Student: What is the target?

Tutor: It is the 14 kDa subunit of replication protein A from Chlamydomonadales, or possibly one domain of that subunit. The site spans several strands, a helical region and a loop. All structures and binding outcomes here come from computational prediction, not measurement.

Student: The target sequence is: MEDPIPRVNFETMQRYHGKKVTLCCQISQIENGQVRVMTADKGEVTVVGGATPYEGRFVEVLGTVANPNTIQEIEHTNLSDNFSLDMYNELVKLSHKDAYMGMFST

The starting binder, a nanobody numbered sequentially along its chain, is: QVQLVESGGGLVRTGGSLRLSCAASGSISEFTQMKWYRQAPGLQREWIATIYPKLKPYYASSVEGRFTGSRENEETVYLYLNNLEPEDTAVYYCEVFDYDTIQYYWGQGTQVTVSS

Structure prediction before any mutation:
């Protein structure tokens, strides 16, 4: 079995310090080479080390969780303006729910 | 337009404590999270704490267990600095992120100086 890279929101990314994650998010500020983003659970994260421009409103970031508020970017993909953070957040919740014995939304 | 004012800084001895406050004023309807940063002389600004409305606070490892953030109300947060060390000497800033408007606001900073 391949070791998949988890999709996260702000709460779940805290389980992956030092590890690779995928985060879909909304760009909130680009300033001085740093990109700040809003997560699907209304967290705020700084993305550092990116080499290519961020464009549009929504982005998928592959990176390493460097600390509670920071992801070191490996790469990013710009997403459609029609992207739904709410639907993404439901996917994140479902994927992390299956790792626990609390199956079937108790 | 939102304005932020930090206060509570000062001179304190190693092992001492301070309470910083950040007060917001203005007509924005929701403050959703506040961050505390500090900037020591000659260094880049460092994130140290985030106070969320719905999630537990998070702290940088350099201050974990010594600093505690709390929200007094929608416009005011505190940062309790305990067991201070000389390396905690910096100007401390608060920042508010309003997730409804996607806007950031900063204060002017308050100086904390920790002596041996």
């Amino acid at each position: 079995m391949e070791d998949p890279i988890p999709r996260v929101n702000f709460e779940t990314m805290q389980r992956y310090h030092g590890k690779k994650v995928t985060l879909c998010c909304q760009i909130s500020q680009i300033e001085n080479g740093q990109v700040r983003v809003m997560t699907a659970d209304k967290g705020e994260v700084t993305v550092v080390g990116g080499a290519t421009p961020y464009e549009g409103r929504f982005v998928e970031v592959l990176g390493t969780v460097a600390n509670p508020n920071t992801i070191q970017e490996i790469e990013h993909t710009n997403l459609s303006d029609n992207f739904s953070l709410d639907m993404y957040n439901e996917l994140v919740k479902l994927s992390h729910k299956d790792a626990y014995m609390g199956m079937f939304s108790t | 337009q939102v304005q932020l004012v930090e206060s509570g800084g000062g001179l304190v001895r190693t092992g001492g404590s301070l309470r910083l406050s950040c007060a917001a004023s203005g007509s924005i309807s929701e403050f959703t999270q506040m961050k505390w940063y500090r900037q020591a002389p000659g260094l880049q600004r460092e994130w140290i704490a985030t106070i969320y409305p719905k999630l537990k606070p998070y702290y940088a490892s350099s201050v974990e267990g010594r600093f505690t953030g709390s929200r007094e109300n929608e416009e005011t947060v505190y940062l309790y600095l305990n067991n201070l060390e000389p390396e905690d000497t910096a100007v401390y800033y608060c920042e508010v992120f309003d997730y409804d408007t996607i806007q950031y606001y900063w204060g002017q900073g308050t100086q904390v100086t920790v002596s041996s």

How do they meet?

Tutor: The binder's CDR3 lies against target strand residues S28, Q29, R36, M38 and E44, and reaches K42. CDR2 faces helical F10 and Q14 and loop residues P68 and N69. Binder K35 forms a salt bridge with target E44, and binder E95 with target R36. Each variant is built from and compared with the incumbent, the best design so far.

Student: What do Y58V, F97W and Y104K do to the binder?

Tutor: The variant ranks far lower, with no reliable pose. In the incumbent, CDR2's Y58 rests on target F10, Q14 and P68. In CDR3, F97 covers target S28, M38 and E44, while Y104 hydrogen-bonds to S28 and E44. Three aromatic contacts change together, so none can be singled out.

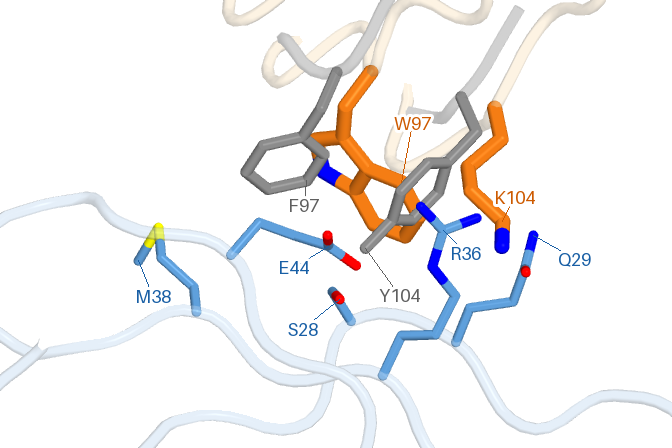
Y104K and F97W laid onto the earlier pose near target S28, R36, M38 and E44, with old side chains gray, new ones orange and target residues blue. Here and below, any dashes link polar atoms that lie close in one sampled model; the text goes by what most predictions agree on, which may be fewer bonds.

Student: How about Y58L with Y104F?

Tutor: Predicted affinity is much lower, and the binder's placement is uncertain. Phenylalanine keeps the ring at 104 but lacks the hydroxyl, a likely partner for target S28 and E44. Leucine also removes the ring at 58, so either loss could matter.

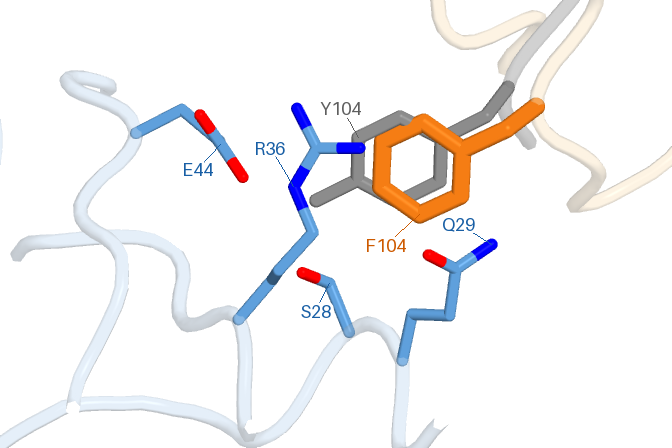
Y104F laid onto the earlier pose beside target S28, Q29, R36 and E44.

Student: And K35H, F97R and I102V?

Tutor: They rank far lower, without a dependable pose. Histidine is shorter than CDR1's K35 and usually neutral, a poor replacement in the salt bridge to target E44. Arginine puts charge where F97 meets target M38, and valine trims CDR3's I102, which lies on S28 and M38. These explanations are all inferences.

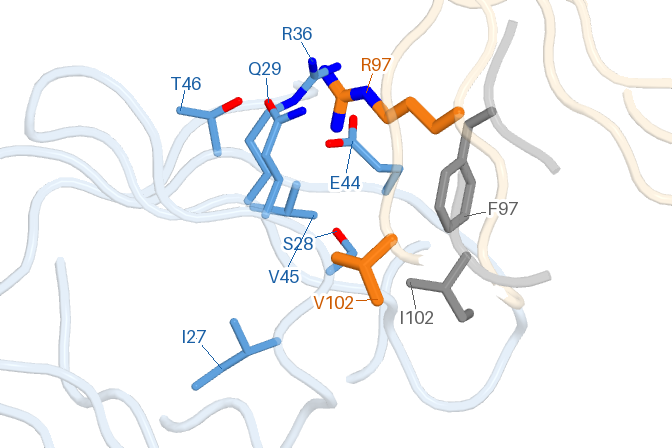
I102V and F97R laid onto the earlier pose near target S28, R36 and E44.

Student: What happens with F97V and Y104T?

Tutor: The ranking falls sharply, and no trustworthy complex emerges. Two CDR3 rings give way to short, branched side chains, which probably cannot cover the same strand surface. Threonine has a hydroxyl, but little of tyrosine's reach.

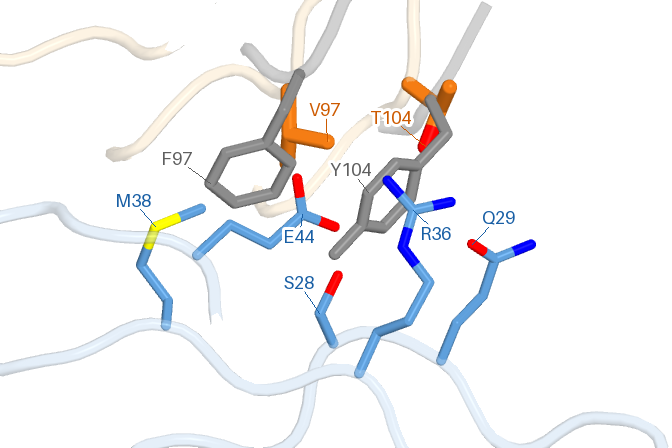
Y104T and F97V with target S28, Q29, R36, M38 and E44.

Student: What about Y58E and Y104V?

Tutor: This pair ranks far lower too, leaving the pose unresolved. Glutamate would bring charge toward nonpolar target F10 and P68, and valine's side chain cannot make the hydrogen bonds of binder Y104.

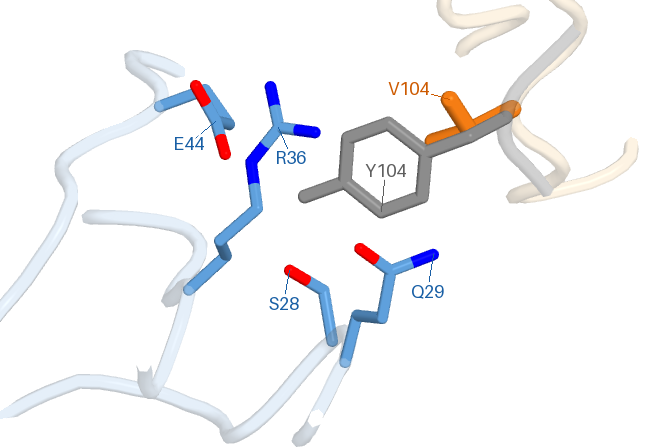
Y104V laid onto the earlier pose beside target S28, Q29, R36 and E44.

Student: How do L55Y, Y99R and Y104W fare?

Tutor: Predicted affinity is far lower, with no settled pose. Tyrosine enlarges CDR2's L55, which touches target F10. Arginine replaces CDR3's Y99 beside target K42, risking repulsion. Tryptophan keeps 104 aromatic, but its shape and hydrogen-bonding geometry may not suit target S28 and E44.

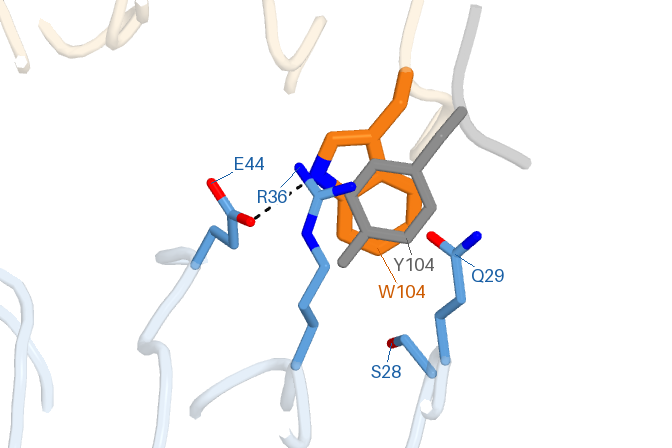
Y104W with target S28, Q29, R36 and E44.

Student: What about L55I with Y99S?

Tutor: It ranks higher and becomes the incumbent. Binder I55 keeps the contact with target F10 and adds Q14, so its different branching may fit the helix better. Binder S99 still touches target K42, suggesting that this contact needs no ring. Either substitution could account for the gain.

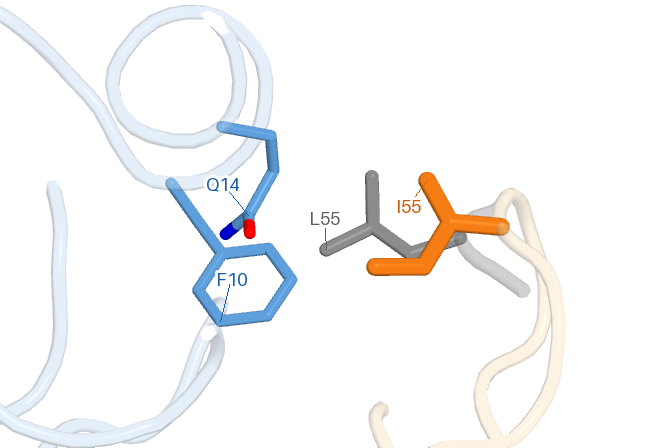
L55I beside target F10 and Q14, with the old binder laid onto the new pose.

Student: And I28D, Y52T and S99A?

Tutor: Predicted affinity is higher, and all three carry forward. Position 28, in the binder's CDR1, makes no lasting target contact before or after. CDR2's T52 touches target F10 as tyrosine did, and A99 stays against K42. Binder K54 newly leans on F10, perhaps using room freed at 52, but the contacts do not show which substitution helps.

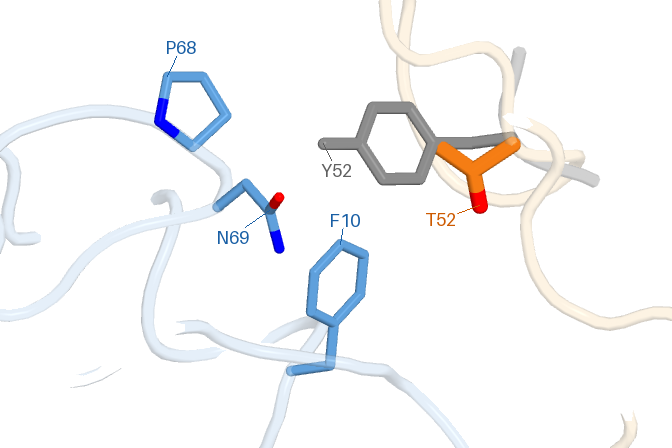
Y52T with target F10, P68 and N69.

Student: What comes of K35T, K54N and Y58S?

Tutor: The variant ranks far below the incumbent. Binder T35 loses the salt bridge to target E44, and N54 loses both the F10 contact and a hydrogen bond to target D41's backbone. S58 still touches P68. The shorter replacements for the lysines probably cannot reach their partners.

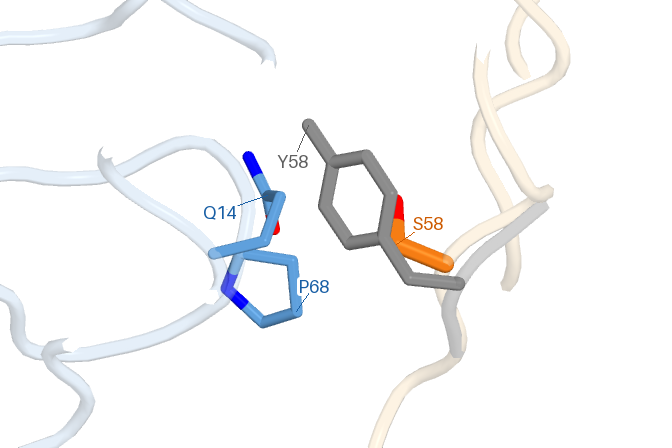
Y58S near target Q14 and P68, with the old binder laid onto the new pose.

Student: And T32D, K35S and K54N?

Tutor: Again, predicted affinity is much lower. CDR1 position 32 has no stable target contact in either form. The same lysine contacts vanish, although binder framework residue W47 gains one with target N69. Y58 is intact this time, which points toward the lysines without separating them or excluding D32.

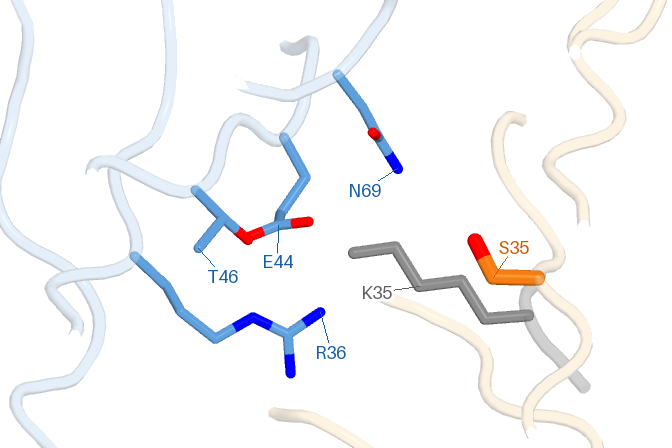
K35S with target R36, E44, T46 and N69.

Student: What do T52D and Y104A do?

Tutor: They rank far lower. Binder D52 still meets target F10, though a charge suits that ring poorly. A104 only grazes target R36, losing the hydrogen bonds to S28 and E44 and the contact with Q29. Binder F97 leaves S28, and E95 comes near the similarly charged target E44. A new backbone hydrogen bond from binder I102 to S28 apparently cannot compensate.

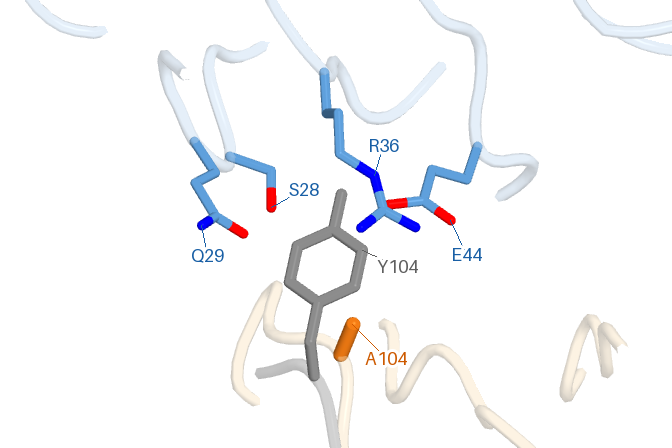
Y104A with target S28, Q29, R36 and E44.

Student: How about Y58R with A99M?

Tutor: The ranking is far lower, and the pose cannot be trusted. Arginine puts a flexible, charged chain where binder Y58 lies on target P68, and methionine adds bulk beside target K42. Either might disturb the fit.

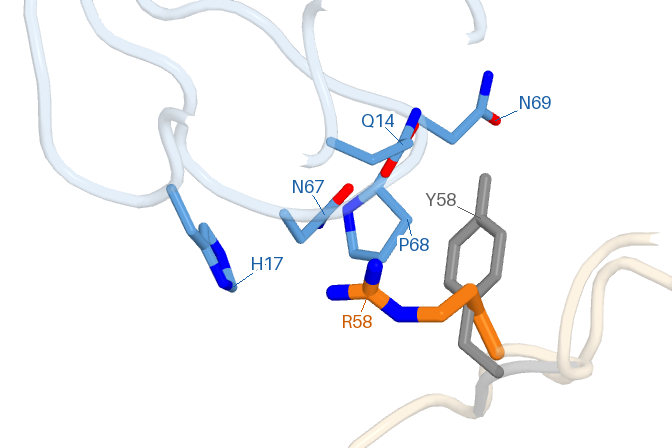
Y58R laid onto the earlier pose near target Q14, N67, P68 and N69.

Student: What about M34W, T52Y and A99Y?

Tutor: This variant ranks lower. Binder Y52 adds target P68 and N69 to its F10 contact, and Y99 adds M38 to K42, while binder K54 leaves F10. Neither residue at CDR1 position 34 holds a target contact. Tryptophan might strain the nanobody's core, but the contacts alone do not explain the drop.

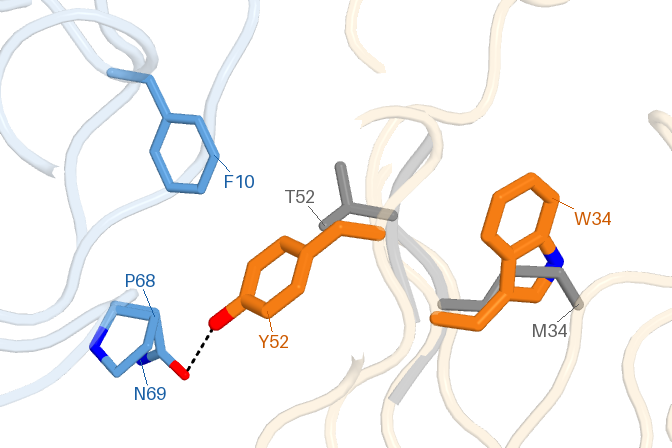
T52Y and M34W, with target F10, P68 and N69.

Student: And K35R, Y58S and F97I?

Tutor: Predicted affinity is far lower. Binder R35 keeps the salt bridge to target E44 and, like lysine, sits near positive R36. S58 trades contact with P68 for a hydrogen bond to N69. I97 retains M38 but loses S28 and E44. Binder A99 gains M38, K54 leaves F10, and E95 approaches E44. Losing the two rings is a plausible cause.

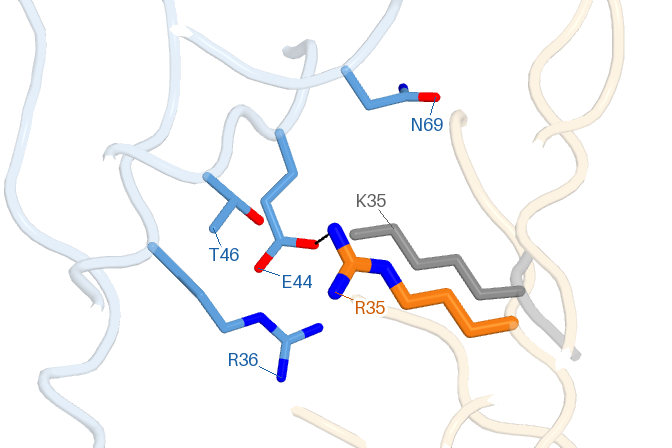
K35R with target R36, E44, T46 and N69.

Student: What happens with Y58F and Y104R?

Tutor: Together they rank far lower. Binder F58 touches target F10 and N69 as well as P68, and binder W47 and T50 also engage N69. R104 hydrogen-bonds to target S28 and Q29 and forms a salt bridge with E44, but places positive charge beside R36. Binder F97 loses S28, and E95 nears E44. Repulsion and the missing ring may outweigh the new contacts.

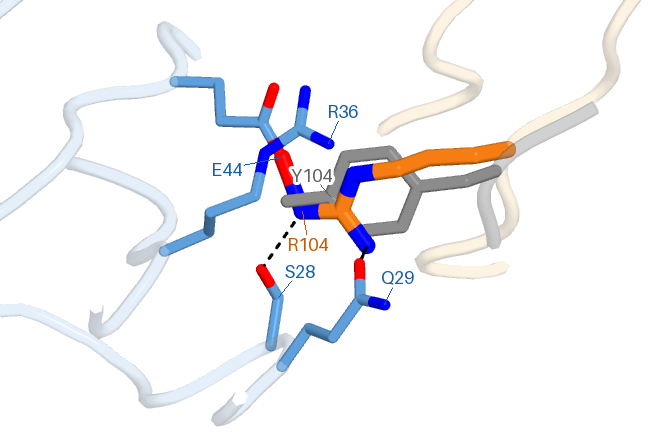
Y104R with target S28, Q29, R36 and E44.

Student: What about T52F and D100L?

Tutor: This variant ranks higher and takes over as incumbent. Binder F52 spreads from target F10 onto P68 and N69, while K54 leaves F10. CDR3's D100 only brushes target K42, and L100 makes no lasting contact. A ring spanning helix and loop is an appealing explanation, but tyrosine makes the same contacts in a lower-ranked variant, and D100L may contribute.

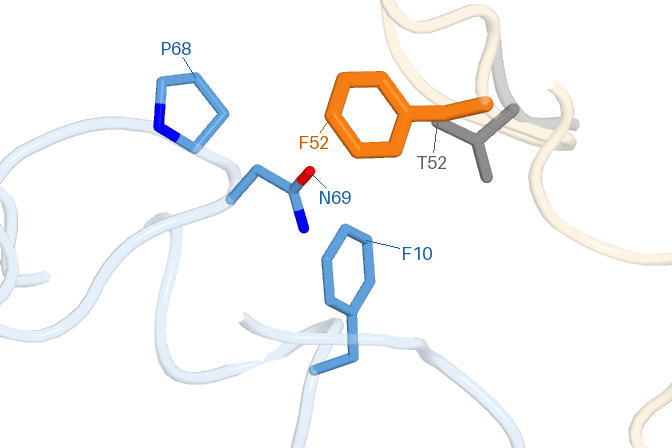
T52F with target F10, P68 and N69.

Student: Which design is best overall?

Tutor: That last one, carrying I28D, Y52F, L55I, Y99A and D100L relative to the start. Its predicted affinity is far higher than the starting design's, and its interface is confidently modelled.

Its sequence is: QVQLVESGGGLVRTGGSLRLSCAASGSDSEFTQMKWYRQAPGLQREWIATIFPKIKPYYASSVEGRFTGSRENEETVYLYLNNLEPEDTAVYYCEVFDALTIQYYWGQGTQVTVSS

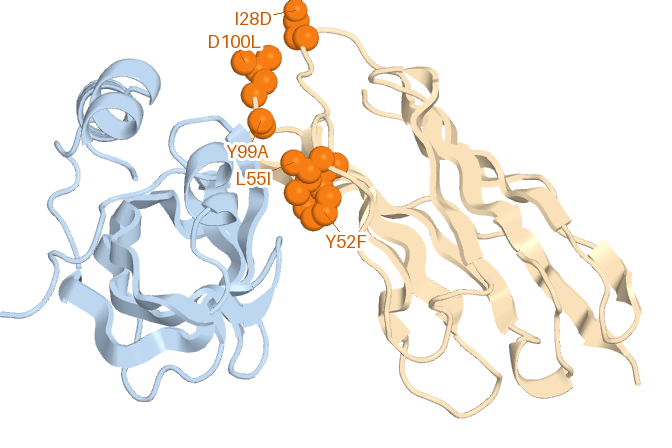
The final complex, with the target pale blue, the binder pale orange and side chains that differ from the start as orange spheres.

Student: So what does this target want from a binder?

Tutor: On the strands, the predictions favor Y104, hydrogen-bonding to target S28 and E44 while lying on Q29 and R36, with hydrophobic F97 and I102 over S28 and M38. They favor complementary charges: binder K35 with target E44, E95 with R36 and, in the final design, E30 with K42. Binder T32 and Q33 add hydrogen bonds to the backbone of target K42 and E44, respectively, and a small residue suffices at 99.

At the helix and loop, they favor nonpolar contact: F52 across target F10, P68 and N69, I55 on F10 and Q14, and Y58 on N67 and P68.

Avoid replacing binder K35, Y58, F97 or Y104, since every variant that does so ranks far lower, even with similar chemistry. Be wary of shortening K54 or adding positive charge beside target R36. Because substitutions always come in groups here, these preferences are inferred from patterns across variants.